Engineer: The target is a Pseudomonas protein annotated as an RxLR effector, possibly just one domain of it. The site is mostly helical, with a few loop residues.

The target sequence is: MNEPLYTPEQVAKRNAATDKHVRRWLAELPSTEKLEFLKQLWPLNFRFTLLLVQGARLSRQESESLLVHWLRHGNHNGAQELIKRLEPVLGEKRFWRVVAQEELSPAMYDFINYHSHGRLDAERS

The starting antibody Fv is: VH: QVQLVQSGAEVKKPGASVKVSCKASGYTFTKYSIHWVRQAPGQGLEWVGWIKSRAGVTFYAQKFRGRVTMTRDTSISTAYMELSRLRSDDTAVYYCARLPISYADPEDAEGPWGRGTLVTVSS VL: QAVLTQPPSVSGAPGQRVTISCTGSSSNIGDGGGVHWYQQLPGTAPKLLIYENNKRQSGVPDRFSGSKSGTSASLAITGLQAEDEADYYCQSIDNSLNAYVFGGGTQLTVL

Backbone model:
């Protein structure tokens, strides 16, 4: 029986007493389960999801797969947090290569470009 | 002062093309998108598409794909919209504008509009 | 057919409060998209009044206000004045259409 210690719904509500335990618990999950939990958490609280990514001991390949997933499926209102939290994890060159290669919705493109002060346009020119 | 200055009114026959210009001043042209929005007489606002001023990347509303081309010249801070194979229901005022982005600084939400360019398509 | 639905017209006497609704769907307003409001005086370009649901543009009187709930938004004008007679449009982003979308517009008449 694989009932998780925490659910995405519980984690999304934030709790000062458990948030640090969630970070440790998440970091110890197997890769597939870790990625699926983060994907399920995003629509519930994308800001906290991206904070957790920074401490989740993800490989660069895992972090890149989440970035691609959220560029394709995430709400464009999360664009600023995507940049703020994932660029340091992936490194500047890899992050912008991935973003520049993805087919983005008009809104996601516009929001990423605005919150990167024109960096996306520069990558595509 | 931030402004968008558009080219003058055009009268065209069905089947022709029109190219409208939009010159930006008072801000860094390459920082923002230029959106094109049209308004037929007595009708509402209809989004045509946008162009990123620096990269030249474009997105067009589905209705206009295949007929609209947006370009820009960054050396003169000017965006262009060309609409081809004109028909009578393309008669409208064509506006260029900056549209708001969520979480923008208040200064960036200013959102200037050009005064519009009337394009009349008649036989 | 406009993606965002507004009443075609509303009216009010000077000093009254009027509201203008903007009804969208789960793919636009309901998807967390910001709602923006424009005033268009006769013969002029639209002018931004409210951005990001409830933030007033510089120079807009505080008698204009906006709100958003679920898949709908509302523009309220209190202390109605003759100069408020104009067309009003809501605008958002639709993730299903990959487009910026406007309401059909509302003609406000000041009686």
């Amino acid at each position: 029986m694989n009932e998780p210690l925490y659910t995405p719904e519980q984690v999304a509500k934030r709790n000062a007493a458990t948030d640090k335990h969630v970070r440790r618990w998440l970091a110890e999950l197997p890769s597939t389960e870790k990625l699926e939990f983060l994907k399920q958490l995003w629509p519930l609280n994308f800001r906290f999801t991206l904070l957790l990514v920074q401490g989740a001991r993800l490989s660069r390949q895992e972090s890149e797969s989440l970035l691609v997933h959220w560029l394709r499926h995430g709400n464009h209102n999360g664009a600023q947090e995507l940049i703020k939290r994932l660029e340091p994890v992936l490194g500047e060159k890899r992050f912008w290569r991935v973003v520049a290669q993805e087919e983005l919705s008009p809104a996601m493109y516009d929001f990423i470009n605005y919150h990167s002060h024109g960096r996306l346009d520069a990558e595509r020119s | 002062q931030v402004q968008l200055v558009q080219s003058g009114a055009e009268v065209k026959k069905p089947g022709a093309s029109v190219k409208v210009s939009c010159k930006a001043s008072g801000y860094t042209f390459t920082k923002y998108s230029i959106h094109w929005v049209r308004q037929a007489p007595g009708q509402g606002l209809e989004w045509v598409g946008w162009i990123k001023s620096r990269a030249g990347v474009t997105f067009y509303a589905q209705k206009f794909r295949g007929r609209v081309t947006m370009t820009r010249d960054t050396s003169i801070s000017t965006a262009y919209m060309e609409l081809s194979r004109l028909r009578s229901d393309d008669t409208a005022v064509y506006y260029c504008a900056r549209l708001p982005i969520s979480y923008a600084d208040p200064e960036d939400a200013e959102g200037p509009w050009g005064r519009g360019t009337l394009v009349t398509v008649s036989s | 057919q406009a993606v965002l639905t507004q009443p075609p017209s509303v009216s009010g006497a000077p000093g009254q409060r009027v509201t203008i609704s903007c009804t969208g769907s789960s793919s636009n307003i309901g998807d967390g998209g910001g709602v923006h409001w424009y005033q268009q005086l006769p013969g002029t370009a639209p002018k931004l009044l409210i951005y990001e649901n409830n933030k007033r543009q510089s120079g807009v009187p505080d008698r204009f206000s906006g709100s958003k709930s679920g898949t709908s938004a509302s523009l309220a004008i209190t202390g109605l004045q003759a100069e408020d007679e104009a067309d009003y449009y809501c605008q958002s982003i639709d993730n299903s259409l990959n487009a910026y979308v406007f309401g059909g517009g509302t003609q406000l008449t000041v009686l």

Analyst: All structures and binding effects here are computed, and none has been tested experimentally. Numbering is sequential along each chain, with binder residues marked VH or VL.

Engineer: The starting design has no reliable pose, so its contacts are unknown. Is VH Y32F, in CDR-H1, predicted to bind less well?

Analyst: No, about as well. Removing the hydroxyl leaves the pose uncertain, and the start remains the best design so far.

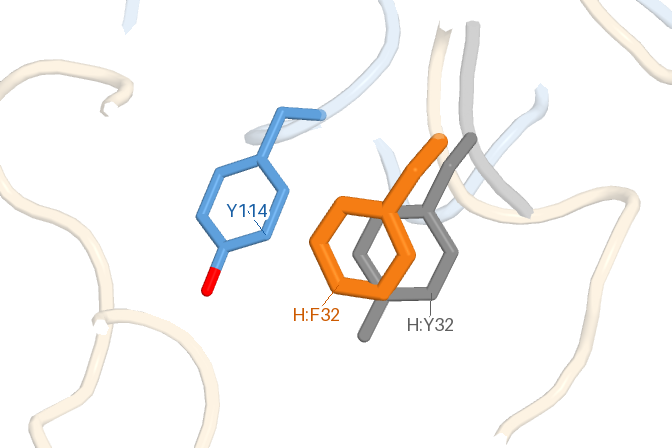
VH Y32F is shown with target Y114, the old side chain in gray, the new in orange and the target in blue. Only one of the repeated predictions is pictured each time, with dashes for its possible hydrogen bonds; the text counts only contacts that most of the models share.

Engineer: Pick the word for predicted binding with VH K52I/VL N95D, in CDR-H2 and CDR-L3: stronger or weaker?

Analyst: Weaker. The pair removes a positive charge and adds a negative one, but without a dependable pose I can't identify the cause.

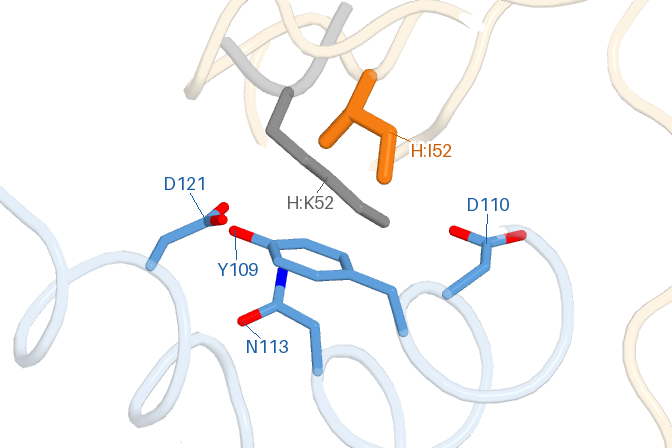
VH K52I is shown with target Y109, D110, N113 and D121.

Engineer: Classify predicted binding with VH P100G/I101F, in CDR-H3, as increased, decreased or unchanged.

Analyst: Decreased. Glycine may loosen the loop while phenylalanine adds bulk, though the placement is too uncertain to tell.

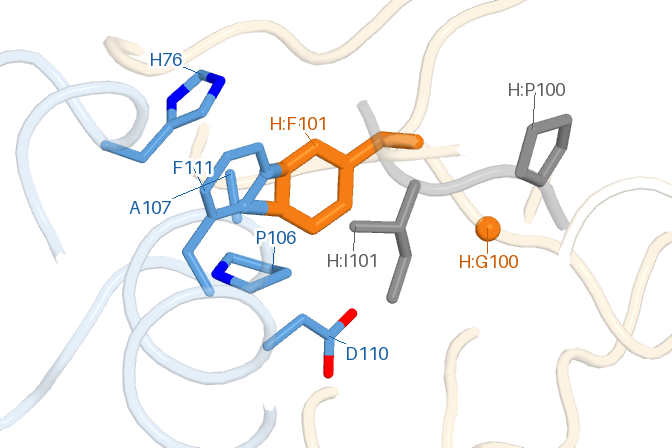
VH P100G/I101F is shown with target H76, P106, D110 and F111, the old binder laid onto the new pose.

Engineer: Is VH I101E/VL G32Q, which changes CDR-H3 and CDR-L1, expected to bind worse?

Analyst: Yes, worse. A hydrophobic side chain becomes charged and a glycine gains an amide, with no trustworthy contacts to explain the loss.

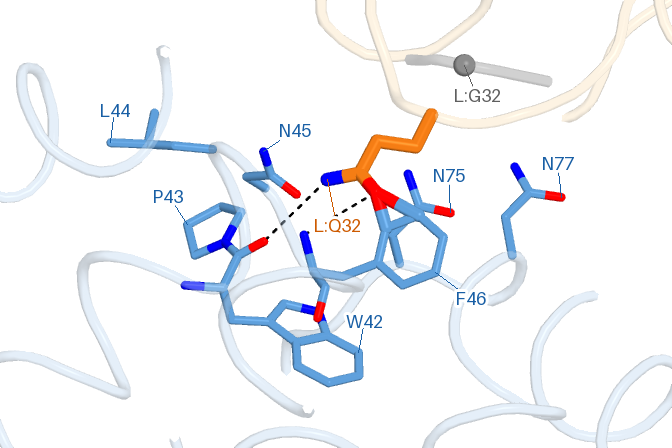
VL G32Q is shown with target L44, F46, N75 and N77.

Engineer: Would you keep or drop VH R54G/I101P, in CDR-H2 and CDR-H3?

Analyst: Drop it; predicted binding suffers, and the pose is still unresolved. Every mutant replacing VH I101 fares worse, hinting that isoleucine is useful, but each carries a second mutation.

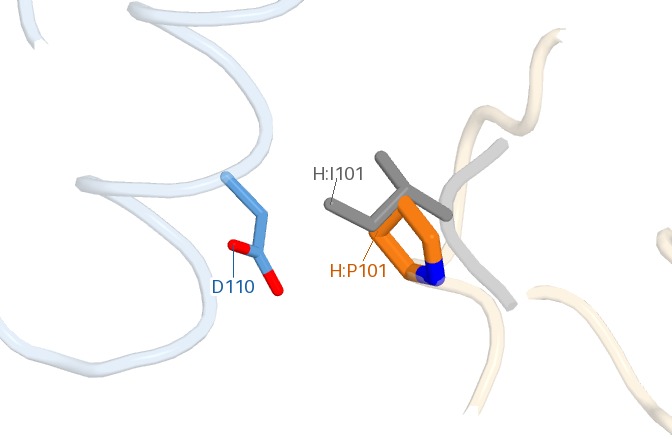
VH I101P is shown with target D110, the old binder laid onto the new pose.

Engineer: How would VH K52Q/Y103I, in those same loops, change the starting design's engagement with the target?

Analyst: It strengthens predicted engagement and becomes the best design so far, now with a credible pose. VH Q52 lies against target Y109 and D121, hydrogen bonding to the latter, while VH I103 meets target F111 and Y114. A neutral amide may fit there better than the longer lysine, although this comparison alone can't divide the credit.

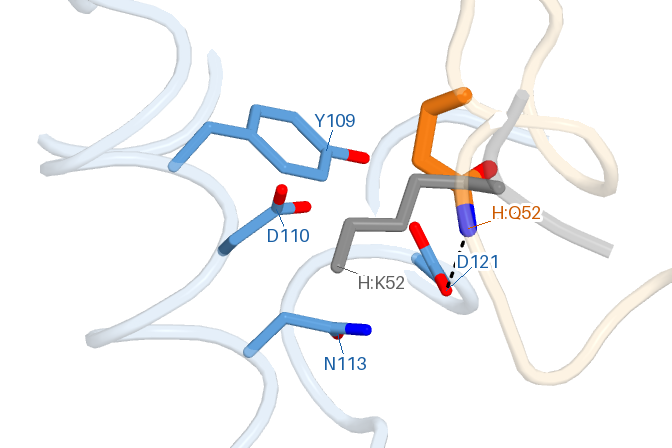
VH K52Q is shown with target Y109, D110, N113 and D121.

Engineer: In that design, VH Y32 has no consistent contact and VH I103 touches target F111 and Y114. Is VH Y32F/I103Y predicted to bind less well?

Analyst: No, far better, and both mutations carry forward. VH F32 rests against target Y114, and the restored VH Y103 contacts target N77 and hydrogen bonds to R47. VH A55, F59 and I101 gain contacts with target D121, S105 and Y114, respectively. VH W50 loses its hydrogen bond to target D110, and VH Q52 leaves target Y109.

This design differs from the lone VH Y32F mutant only by VH K52Q, so glutamine appears important, at least alongside VH F32.

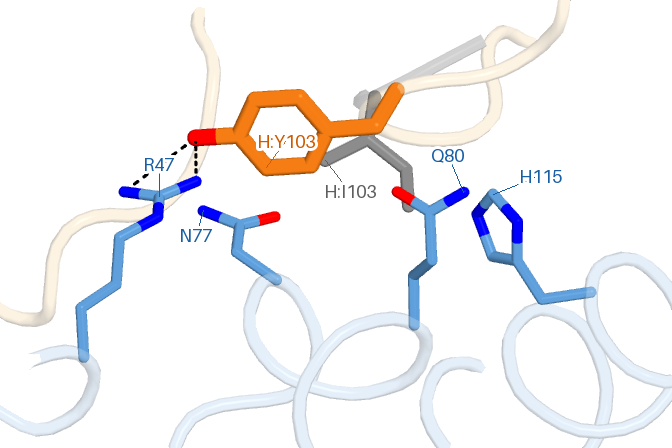
VH I103Y is shown with target R47, N77, Q80 and H115, the old binder laid onto the new pose.

Engineer: VH R54 grazes target G118 and D121, and VH D105 makes a backbone hydrogen bond to target Y114. Is predicted binding stronger or weaker with VH R54G/D105P?

Analyst: Neither; about equal, so the pair isn't adopted. VH G54 has no lasting contact, VH P105 only brushes target Y114, and VH Q52 loses its hydrogen bond to target D121. New packing between VH Y103 and target F46 may compensate.

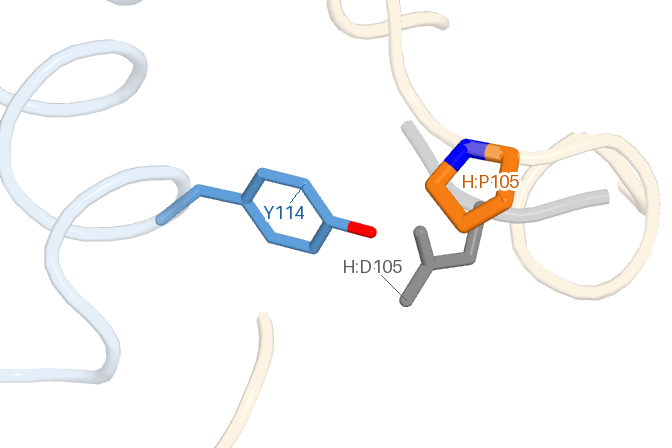
VH D105P is shown with target Y114.

Engineer: VH F32 sits against target Y114, and VH A55, in CDR-H2, against target D121. Classify the predicted effect of VH F32Y/A55K on binding.

Analyst: Greatly decreased. Both new residues keep those partners, and VH Y103 gains target F46, so the contacts don't explain it. Burying a hydroxyl or accommodating a long lysine could be costly, even beside an aspartate, but neither mutation is isolated here.

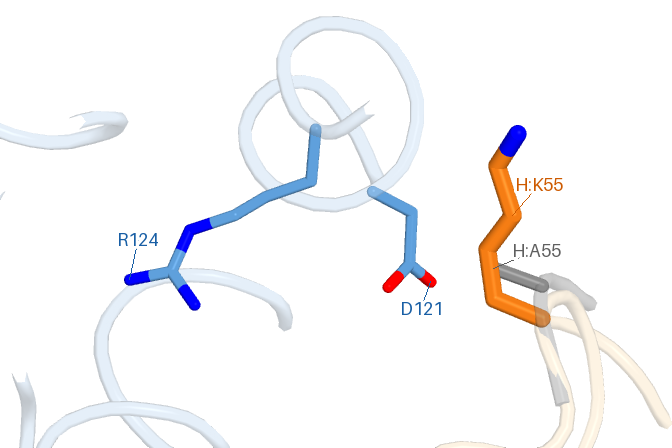
VH A55K is shown with target D121 and R124.

Engineer: VH K31, in CDR-H1, skims target Y114, while VH Q52 hydrogen bonds to target D121. Is VH K31M/Q52Y expected to bind worse?

Analyst: Yes, far worse. VH M31 reaches target H117, and VH Y52 spreads across target Y109, N113 and D121. However, the hydrogen bond disappears and VH F59 loses target S105. The ring may be too bulky for a snug polar spot, though the methionine could also contribute.

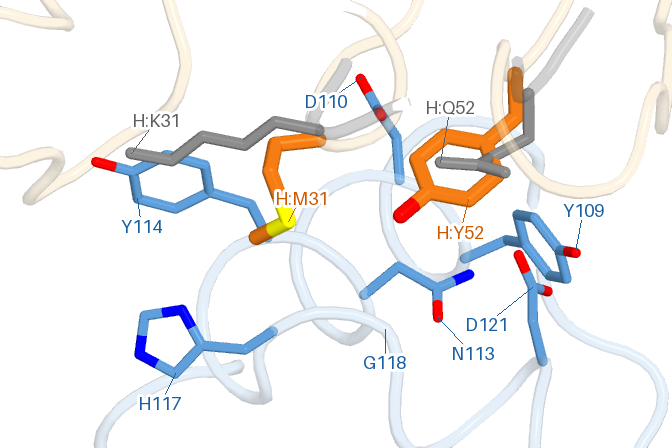
VH K31M/Q52Y is shown with target Y109, N113, Y114, H117 and D121.

Engineer: VH D105 has that backbone hydrogen bond to target Y114. Would you keep or drop VH D105F alone?

Analyst: Drop it; predicted binding suffers. The backbone bond survives, but the ring finds no new packing. This position may be better served by a polar side chain than by a large hydrophobic one without a partner.

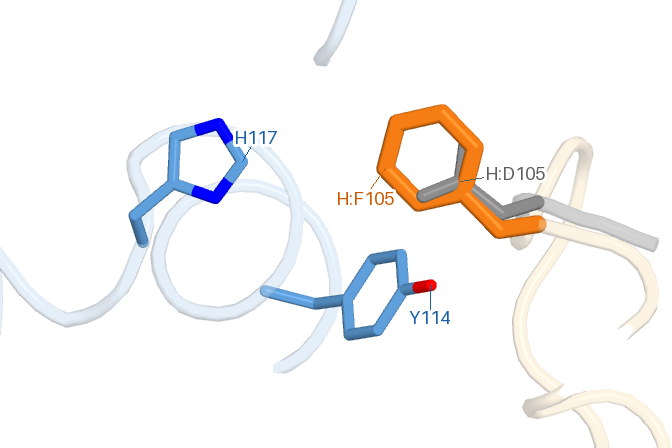
VH D105F is shown with target Y114 and H117.

Engineer: VL G33, in CDR-L1, lightly touches target N75, H76 and N77. VL N98, in CDR-L3, rests on target P106. How would VL G33L/N98V change engagement?

Analyst: It weakens predicted engagement sharply. VL L33 presses against target H76, and VL V98 against S105 and P106, so lost packing isn't the evident cause. Leucine might strain a loop that needs glycine, or the asparagine's polarity might matter.

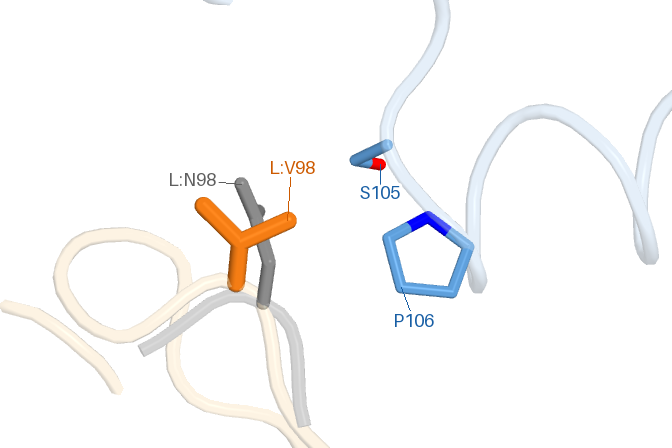
VL N98V is shown with target S105 and P106.

Engineer: VL G32 makes a backbone hydrogen bond to target N77, and VL N95 hydrogen bonds to target H76. Is VL G32Y/N95T predicted to bind less well?

Analyst: No, about as well, and the best design so far stands. VL Y32 keeps the backbone bond, touches target L44 and hydrogen bonds to its backbone. VL T95 hardly reaches target H76, so a gain and a loss may cancel.

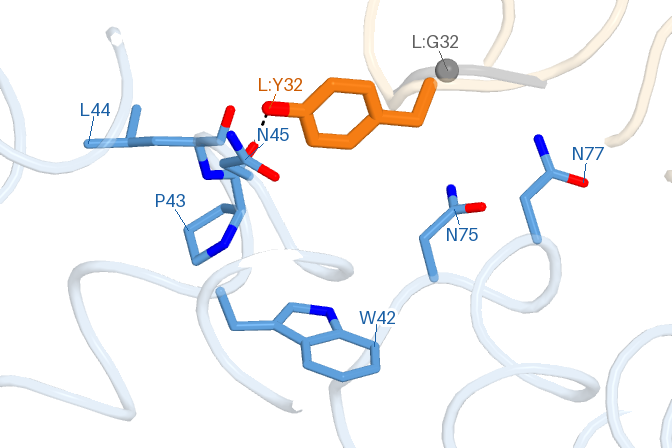
VL G32Y is shown with target L44, N45, N75 and N77.

Engineer: VL G34, in CDR-L1, makes only glancing contact with target N77. Pick the word for predicted binding with VL G34F: stronger or weaker?

Analyst: Stronger, and the mutation is kept. VL F34 lies against target N77, probably filling space that glycine leaves empty. As the only change, it earns the credit.

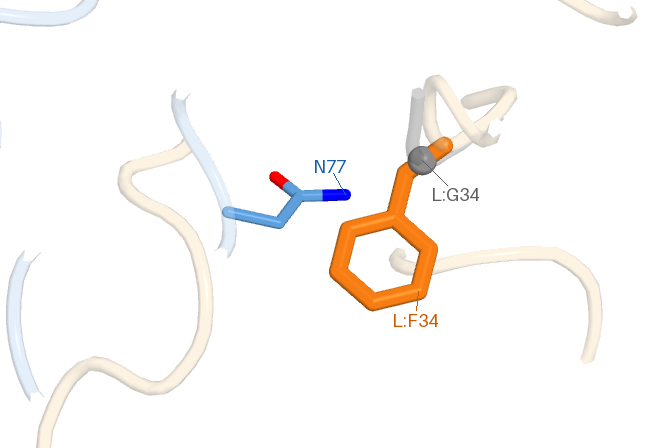
VL G34F is shown with target N77.

Engineer: Which design is best overall?

Analyst: The one carrying VH Y32F/K52Q and VL G34F, with a confidently modeled interface and far better predicted binding than the start.

Its sequence is: VH: QVQLVQSGAEVKKPGASVKVSCKASGYTFTKFSIHWVRQAPGQGLEWVGWIQSRAGVTFYAQKFRGRVTMTRDTSISTAYMELSRLRSDDTAVYYCARLPISYADPEDAEGPWGRGTLVTVSS VL: QAVLTQPPSVSGAPGQRVTISCTGSSSNIGDGGFVHWYQQLPGTAPKLLIYENNKRQSGVPDRFSGSKSGTSASLAITGLQAEDEADYYCQSIDNSLNAYVFGGGTQLTVL

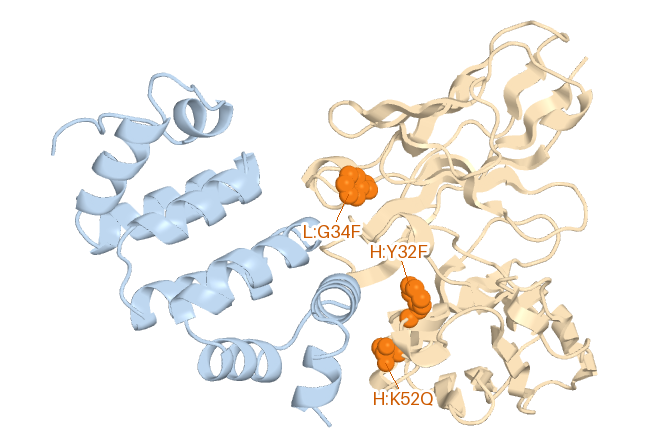
The final complex shows the target in pale blue and the binder in pale orange, with side chains that differ from the start as orange spheres.

Engineer: What does this target want from a binder?

Analyst: The predictions favor hydrophobic packing over its ring-rich surface. VH F32 and I101 cover target Y114, VH I101 and VL I93 meet target F111, and VH W50 and F59 lie over target P106 and Y109. An aromatic ring at VL 34 suits target N77.

Around that packing, they favor hydrogen-bonding partners, notably VH Q52 for target D121. The model also pairs VH S33 with target D110, VH S102 with target N77, VH Y103 with target R47, VH D108 with target Y114, and VL N95 with target H76.

They disfavor phenylalanine at VH 105. Less certainly, because the mutations come in pairs, they argue against replacing VH I101, placing isoleucine or tyrosine at VH 52, or enlarging VH A55 or VL G33. Added bulk improves predicted binding only at some positions, even when it brings new contacts.